The target was a nucleotidyltransferase domain-containing protein from Paenibacillus.

Target sequence: MQNIFEVAHTLVNHVRANFPEDIALIAYYGSYAQGTAAKRSDLDFFFIPATSDGYRASLQFVLEDISFDFWPISWERAERMAAFEEPQTTIIANCEILYVRSDEDCARFLKLRETTLQMSR

Starting minibinder: GRVRVVDDEAEHAIEFDARLDGRPIRVHLTYRNPAFRELLDENGGDPAAIAERFSDRWGFADDVELVVRAR

Predicted starting complex, target first:
Amino acid sequence: MQNIFEVAHTLVNHVRANFPEDIALIAYYGSYAQGTAAKRSDLDFFFIPATSDGYRASLQFVLEDISFDFWPISWERAERMAAFEEPQTTIIANCEILYVRSDEDCARFLKLRETTLQMSR
Amino acid sequence: GRVRVVDDEAEHAIEFDARLDGRPIRVHLTYRNPAFRELLDENGGDPAAIAERFSDRWGFADDVELVVRAR
């Protein structure tokens, strides 16, 4: 694989073309977002569906022996994760945002990060 | 058809080859994907039909090569 972020760009462009109103946000997380990735580390994405149709963008695949997972986290679940009411709060706290549908969606997500910081105190 | 029990996803996923931006990929289609559950009902569990319909709905590029593997 030449550049795993070429795949990220392709997925963002695909969402913009095929799910323009249905996906509020796309981000990646895990070792790549933490700066600890090895050459063959998996790249994990999540997206926040804005509509029920947004769930159809889900895709799990392998390219050149590297696993990619592009999966939904609902707004409601992200809120529970940010409030430490579900596991994996670090996904919300430490992800890198690749795409937002609107400024409002971006602001909403950043507010969840603030909640994570407040709760960790 | 060839619908496999999916309560054990390690053994009952559908895999197929496709292209993403011209690059070959192997898609893993499981119950985690809402389209999979819908397509199972609509196509009688035929893996090739499911892979073709999913590819159309997801929007893979033209000339998708479907090599379906039941897993």
């Amino acid at each position: 694989m030449q550049n795993i972020f070429e795949v990220a760009h392709t997925l963002v462009n695909h969402v913009r073309a095929n799910f323009p109103e249905d996906i509020a946000l796309i981000a990646y997380y895990g070792s790549y977002a933490q700066g600890t990735a090895a050459k063959r580390s998996d790249l994990d994405f999540f997206f926040i569906p804005a509509t029920s149709d947004g769930y159809r963008a889900s895709l799990q695949f392998v390219l050149e022996d590297i696993s990619f997972d592009f999966w939904p986290i609902s707004w409601e679940r992200a809120e529970r994760m940010a409030a430490f009411e579900e596991p994996q709060t670090t996904i919300i706290a430490n992800c890198e945002i690749l795409y937002v549908r609107s400024d409002e969606d971006c602001a909403r997500f950043l507010k969840l990060r603030e909640t994570t910081l407040q709760m960790s105190r | 058809g060839r619908v496999r029990v999916v309560d054990d996803e390690a053994e009952h996923a559908i895999e197929f080859d496709a292209r993403l931006d011209g690059r070959p990929i192997r898609v893993h289609l499981t119950y985690r994907n809402p389209a999979f559950r819908e397509l199972l009902d609509e196509n009688g569990g035929d893996p090739a039909a499911i892979a073709e319909r999913f590819s159309d709905r997801w929007g893979f590029a033209d000339d998708v090569e479907l090599v379906v593997r039941a897993r």

All structures and binding outcomes here were computed, and none was checked by experiment.

## Step 1: W58M+G59S

We began at the end of the binder's second helix. Trp58 lay against the target's Leu11, His14, Ala57 and Leu59, with backbone-mediated hydrogen bonds to His14 and Ala57, while binder Gly59 grazed His14. For W58M+G59S, the direction of predicted binding was steeply downward.

Neither new residue held a contact, the pose shifted, and binder Asp21 and Phe54 lost their packing too. Methionine may have filled the ring's space poorly, or the loop may have needed glycine. The starting design remained our template, the best so far.

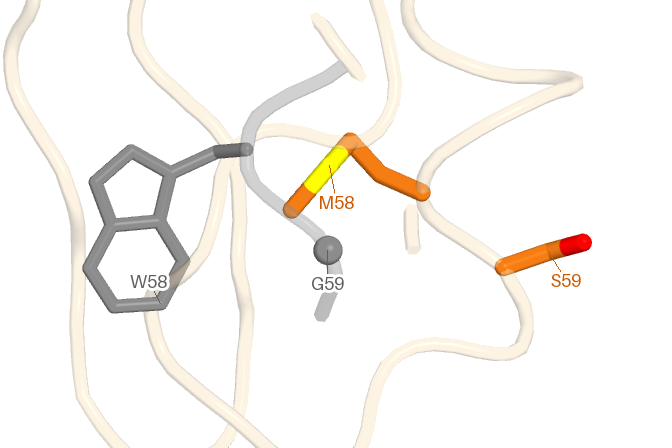
W58M+G59S with the old binder laid onto the new pose: old side chains are gray, new ones orange, and target residues blue, though none is near enough to appear here. These views use one predicted model apiece and draw its polar contacts as dashes; the text counts only contacts that most of the models share.

## Step 2: E42Q+S55A

Glu42 and Ser55, one in each binder helix, had no lasting contact with the target. The E42Q+S55A variant was predicted to bind more strongly than the template.

The new residues also stayed off the interface, but binder Asn33 gained a hydrogen bond to target Gln60, and binder Pro34 settled against target Ser58. The effect was presumably indirect, perhaps through alanine's preference for helices, though either mutation could have been responsible. Both were carried forward.

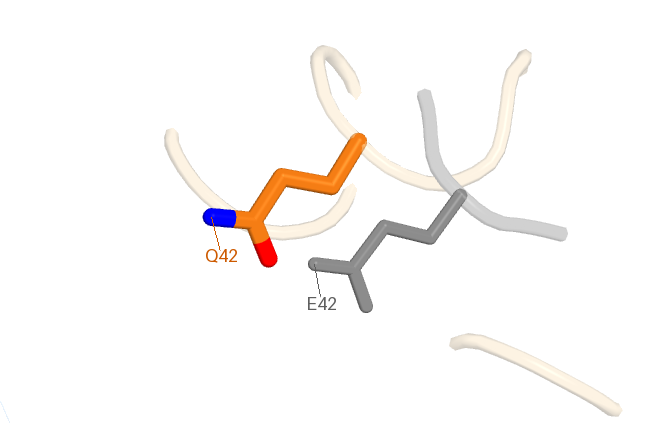
E42Q, with no target residue near enough to draw.

## Step 3: I25Q+P34N

Ile25, on the binder's third strand, rested on target Phe61 and Leu63. Pro34, in its first helix, met target Tyr55 and Ser58. Modelling I25Q+P34N suggested far poorer binding.

The variant could not be placed reliably, so there were no new contacts to read. A polar amide probably suited the hydrophobic patch badly, and removing proline may have loosened the start of the helix. We kept the template.

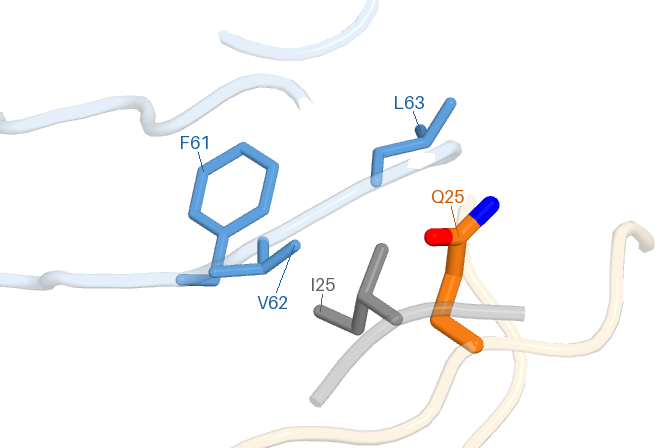
I25Q, laid onto the earlier design's pose, with target Phe61, Val62 and Leu63.

## Step 4: L20F+R57Y

On the binder's second strand, Leu20 touched target Thr10, His14 and Phe61. In its second helix, Arg57 leaned on target Arg56 despite their shared positive charge. With L20F+R57Y, predicted engagement of the target waned sharply.

Phe20 reached target Val7 but left His14, and Tyr57 only brushed target Phe19 and Arg56. Binder Asp21, Val27 and Arg32 all lost contacts, suggesting that one or both rings had disturbed the wider fit. Neither mutation was kept.

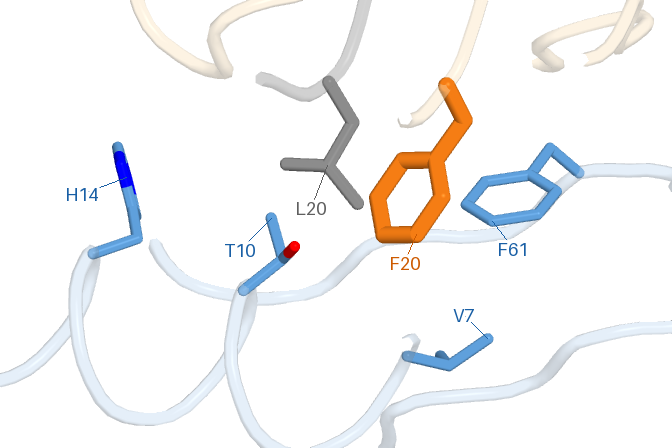
L20F beside target Val7, Thr10, His14 and Phe61.

## Step 5: V27I+R57K

Next came two conservative mutations. Val27, on the binder's third strand, sat against target Leu59, and Arg57 against target Arg56. If the binder took on V27I+R57K, its engagement was expected to be impaired.

Ile27 still met target Leu59, while Lys57 retained the like charge near Arg56 without the packing. The contacts gained in step 2 disappeared, as did a salt bridge from binder Arg32 to target Asp69. Lysine lacks arginine's flat, stackable end, which may have mattered, as may isoleucine's extra bulk. The template stood.

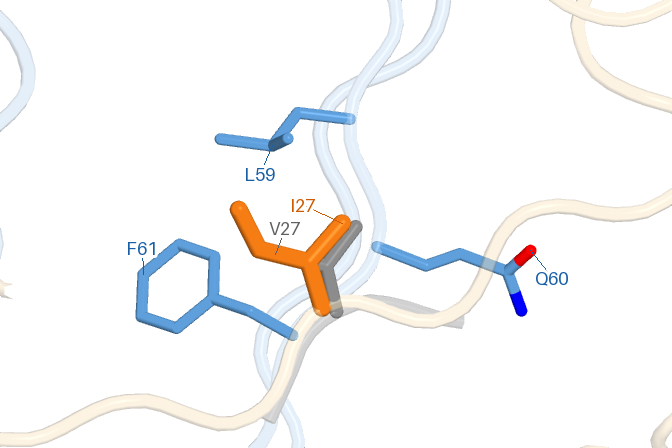
V27I with target Leu59, Gln60 and Phe61.

## Step 6: D21Q+I25T

The binder's loop residue Asp21 touched target Thr10, and Ile25 covered target Phe61 and Leu63. For D21Q+I25T, predicted binding went a long way down.

No trustworthy pose emerged, and the pair was dropped. As in step 3, a polar residue had replaced binder Ile25. That pointed to a need for a hydrophobic side chain there, although each variant carried a second mutation.

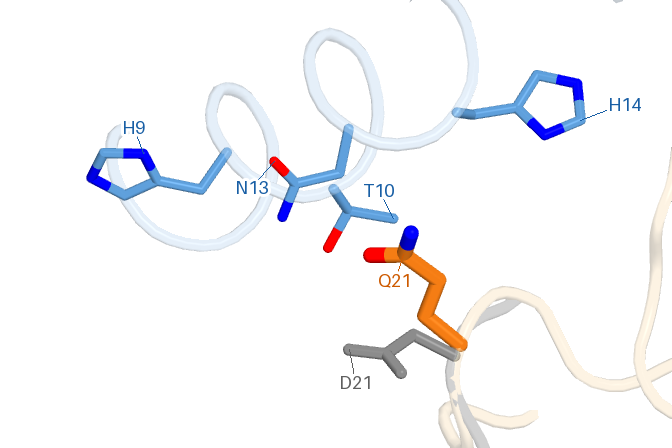
D21Q near target His9, Thr10, Asn13 and His14.

## Step 7: D21N+R57K

Here binder Asp21, next to target Thr10, became its neutral amide, and Arg57, next to target Arg56, again became lysine. The D21N+R57K variant was computed to bind less strongly than the template.

Asn21 held on to target Thr10, and binder His28 gained packing with target Gln60. But Lys57 again failed to pack, and the contacts from step 2 again vanished. That repetition made lysine the likelier cause. The template was unchanged.

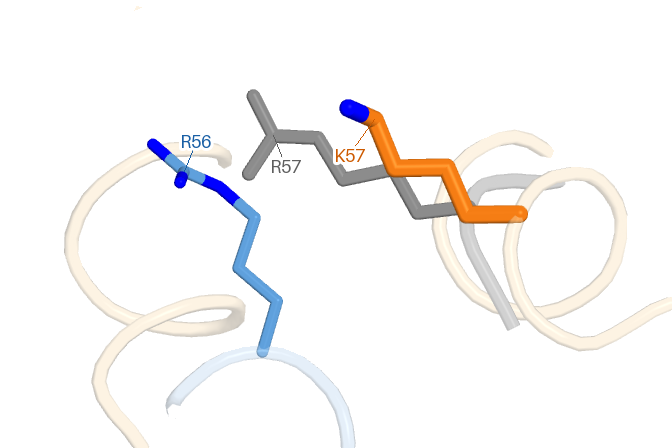
R57K opposite target Arg56.

## Step 8: N43H+G45R

Asn43, in the binder's first helix, and Gly45, in the following loop, made no persistent contact with the target. Evaluating N43H+G45R suggested better binding in the model.

Neither replacement joined the interface. In fact, binder Arg32 lost its salt bridge to target Asp69, and binder Trp58 its hydrogen bond to the backbone of target Ala57. The contacts did not explain the gain, but this variant became the template.

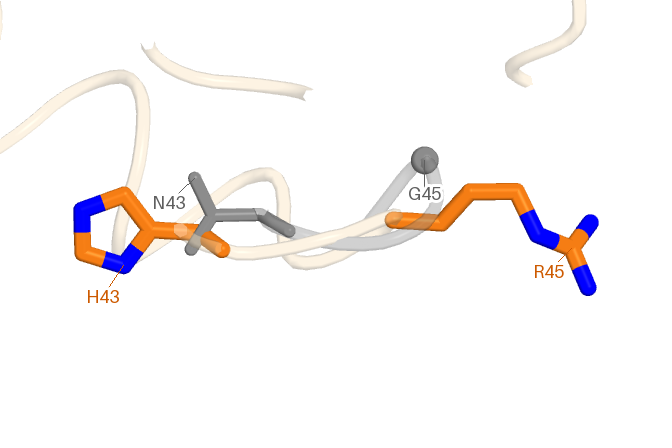
N43H+G45R, with no target residue within drawing distance.

## Step 9: E11R+R26L

Binder Glu11 lay in a loop off the interface. Arg26, on the third strand, was hydrogen-bonded backbone to backbone with target Val62. Predicted engagement by the E11R+R26L variant weakened.

Leu26 kept that bond, which does not use the side chain, and Arg11 found no partner. Binder His28 even gained packing against target Gln60. The contacts offered no clear reason for the decline, and both mutations were discarded.

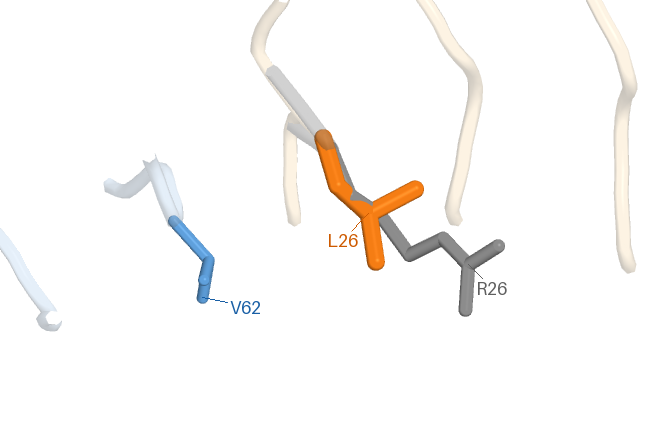
R26L alongside target Val62.

## Step 10: R23Y+L40R

Arg23, on the binder's third strand, touched target Leu63, while Leu40, in its first helix, had no regular partner on the target. With R23Y+L40R in the binder, engagement was expected to be enhanced.

Tyr23 spanned target Val7, Thr10 and Leu63, and Arg40 stayed out of contact. Binder Pro24 took over from Ile25 against target Leu63, binder His28 met target Gln60, and binder Phe60 left target Leu59. An aromatic ring bridging the target's helix and strand seemed a plausible explanation, though it was not tested alone. Both mutations entered the template.

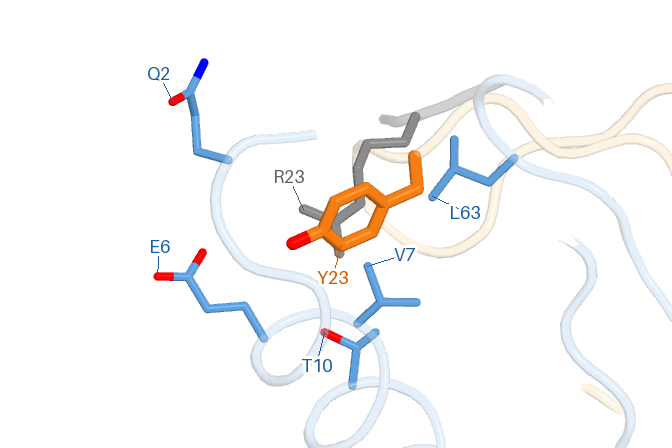
R23Y among target Gln2, Glu6, Val7, Thr10 and Leu63.

## Step 11: F54L+G59L

Phe54, in the binder's second helix, pressed on target Leu59, and binder Gly59 skimmed target His14 and Asn18. For F54L+G59L, the computed direction of binding was sharply downward.

Leu54 lost touch with the target, and the binder's new Leu59 only grazed His14. Binder Trp58 also drew away from target Phe19 and Phe70. Leucine may have been too short at position 54. Alternatively, as in step 1, the loop may have missed glycine's backbone freedom. We stayed with the template.

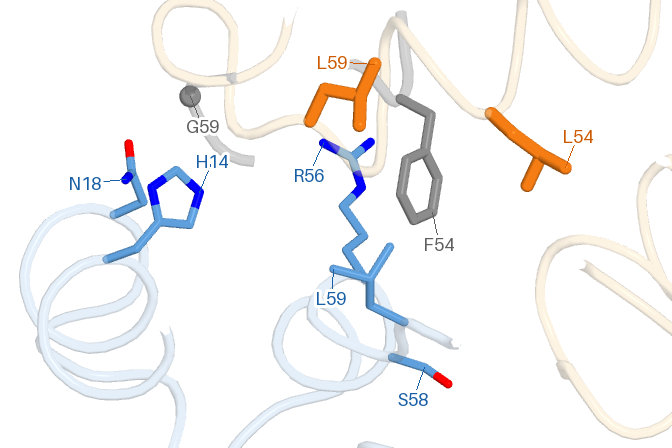
F54L+G59L with target His14, Asn18, Arg56, Ser58 and Leu59.

## Step 12: V27Y+R57Q

We returned to binder Val27, against target Leu59, and binder Arg57, against target Arg56. The V27Y+R57Q variant was predicted to bind much less strongly than the template.

Tyr27 still touched target Leu59, and Gln57 replaced the like-charge pairing with a hydrogen bond. Yet binder Pro34, Ala35 and Trp58 lost packing with target Ser58, Arg56 and Phe70, respectively. Perhaps tyrosine was too large for the strand's position, or arginine's packing was worth more than the new bond. Neither mutation survived.

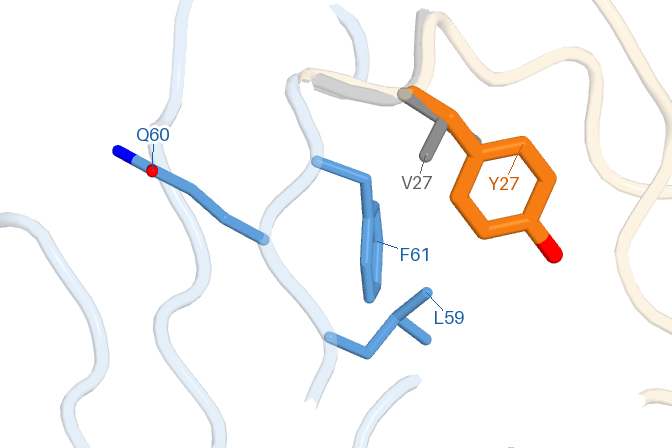
V27Y beside target Leu59, Gln60 and Phe61.

## Step 13: R26L+R57L

Two binder arginines became leucines: Arg26, paired through its backbone with target Val62, and Arg57, resting on target Arg56. Modelling R26L+R57L pointed to much poorer binding.

The backbone bond persisted, but Leu57 lay against target Phe19 instead, and binder Val27, Pro34 and Trp58 each lost packing. The fall exceeded that of step 9, which also included R26L, hinting that losing Arg57 added to the cost, though the templates differed. This pair was set aside.

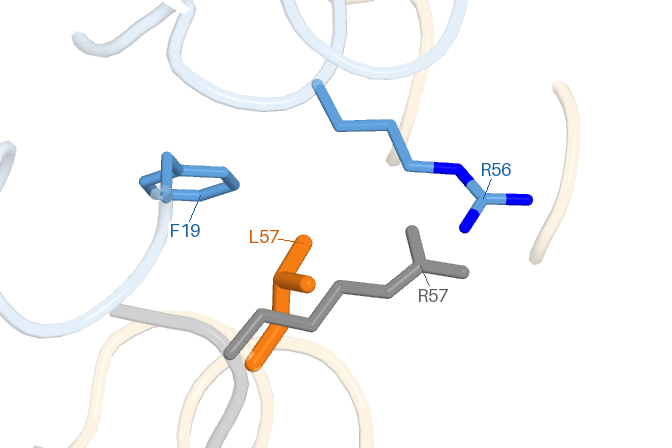
R57L with target Phe19 and Arg56.

## Step 14: L20M+R26H

By now binder Leu20 nestled against target Thr10, Leu11 and His14, while Arg26 still paired with target Val62. Predicted engagement by the L20M+R26H variant persisted about unchanged.

Met20 kept leucine's partners and added target Phe61, and His26 preserved the backbone bond. Binder Asn33 gained hydrogen bonds and Phe60 regained packing, while His28 lost its packing. Flexible methionine apparently fitted where the rigid ring of step 4 may not have. Without a clear gain, the template stayed.

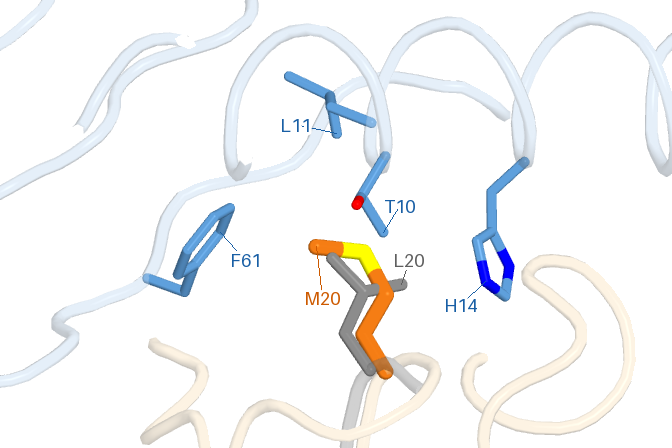
L20M among target Thr10, Leu11, His14 and Phe61.

## Step 15: N33W+R57F

Asn33, in a binder loop, touched target Ser58 and hydrogen-bonded to its backbone. Binder Arg57 lay along target Arg56. If the binder took on N33W+R57F, its engagement was expected to be severely impaired.

Trp33 spread across target Ser58, Leu59, Gln60, Asp69 and Trp71, and Phe57 packed against Arg56. However, asparagine's hydrogen bond was gone, and binder Pro34 left target Ser58. The broader contact apparently could not compensate for those losses or for the missing arginine, so we kept the template.

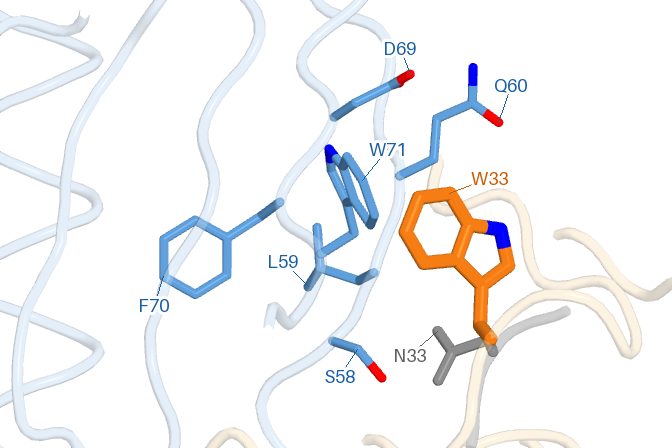
N33W with target Ser58, Leu59, Gln60, Asp69, Phe70 and Trp71.

## Step 16: P24N+W58F

Pro24, on the binder's third strand, touched target Leu63. Binder Trp58 sat among target Leu11, His14, Val15, Phe19, Ala57, Leu59 and Phe70. For P24N+W58F, predicted binding showed essentially no movement.

Asn24 only brushed target Leu63. Phe58 gave up target Leu11 and Phe70 but kept the other packing partners, while binder Ile25 and Phe60 regained contacts. A smaller aromatic ring seemed sufficient in this pocket, perhaps with help from those neighbours. The template was retained.

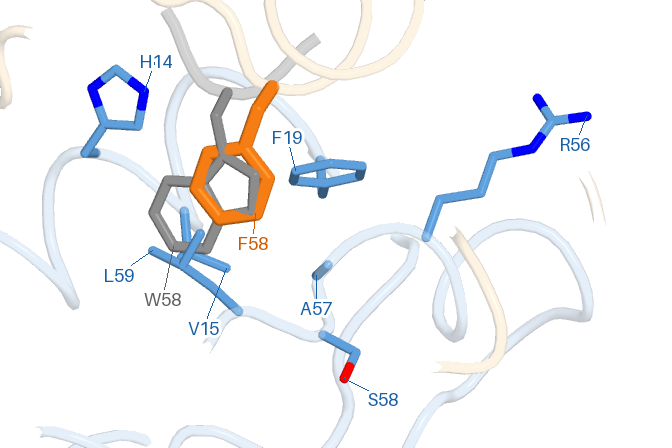
W58F with target residues including His14, Val15, Phe19, Ala57 and Leu59.

## Step 17: D21T+Y23H

Binder Asp21 lay against target Thr10 and His14, hydrogen-bonding to the latter, and Tyr23 covered target Val7, Thr10 and Leu63. The D21T+Y23H variant was modelled as binding less strongly than the template.

Thr21 kept only the hydrogen bond, and His23 scarcely reached target Leu63. Binder Pro24 lost its packing, although Ile25 and Phe60 gained some. Thinner coverage of the target's helix probably explained the decline. Neither mutation went forward.

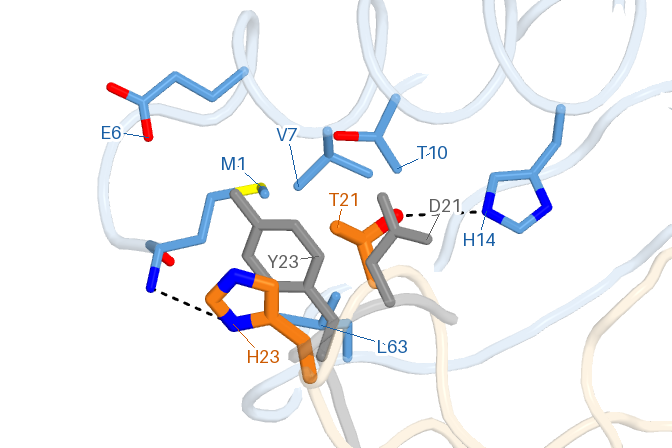
D21T+Y23H with target Met1, Glu6, Val7, Thr10, His14 and Leu63.

## Step 18: V27H+E38S

Binder Val27 rested on target Leu59, and Glu38, in the binder's first helix, formed a salt bridge with target Arg56. Predicted engagement by the V27H+E38S variant waned greatly.

His27 touched target Leu59 and Gln60 and bonded to the latter's backbone, while Ser38 offered Arg56 only a hydrogen bond. Binder Arg57 turned toward target Asn18 and Phe19, and binder His28 and Pro34 lost packing. The missing salt bridge, a polar ring in valine's place, or both could have been responsible. The template stood.

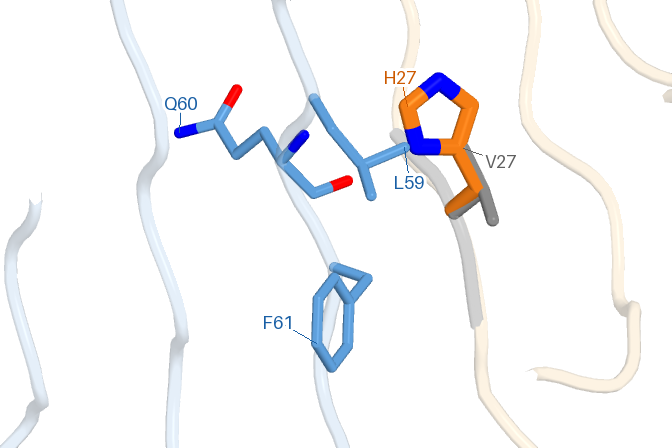
V27H beside target Leu59, Gln60 and Phe61.

## The resulting design and its target

The best design came from step 10. It carried E42Q+S55A, N43H+G45R and R23Y+L40R, and was predicted to bind far better than the start, with a confidently modelled interface.

Final sequence: GRVRVVDDEAEHAIEFDARLDGYPIRVHLTYRNPAFRELRDQHGRDPAAIAERFADRWGFADDVELVVRAR

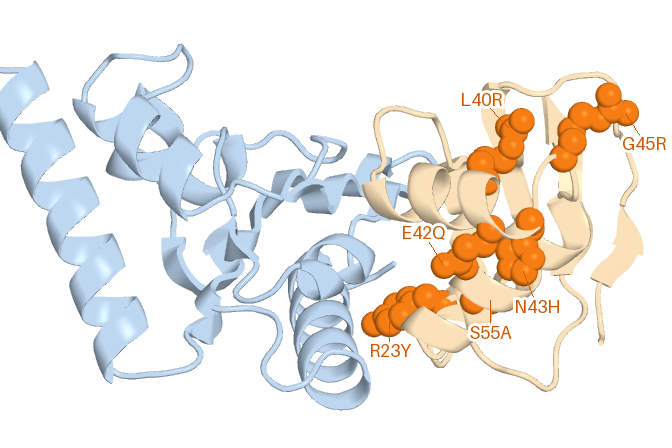
The whole final complex, with the target pale blue, the binder pale orange, and side chains that differ from the start as orange spheres.

So what did this target want? Because mutations came in pairs, the preferences at single positions remained inferences. The predictions favored a binder strand whose backbone at positions 26 and 28 paired with target Val62 and Gln60, with hydrophobic Ile25 and compact Val27 covering target Phe61 and Leu59. Along the target's helix, they favored leucine or methionine at binder position 20, aspartate at 21 and tyrosine at 23.

They also favored tryptophan or phenylalanine at binder position 58, in the hydrophobic pocket, supported by Phe54 and Gly59. Binder Asn33 and Pro34 held target Ser58, while binder Glu38 and Arg57 met target Arg56. That arginine pairing looked unfavorable, yet every variant replacing binder Arg57 fared worse.

The predictions argued against polar residues at binder position 25, larger ones at 27, and replacing Gly59. They favored preserving this core fit over simply adding contacts, while leaving room for changes away from the interface, which featured in every improvement.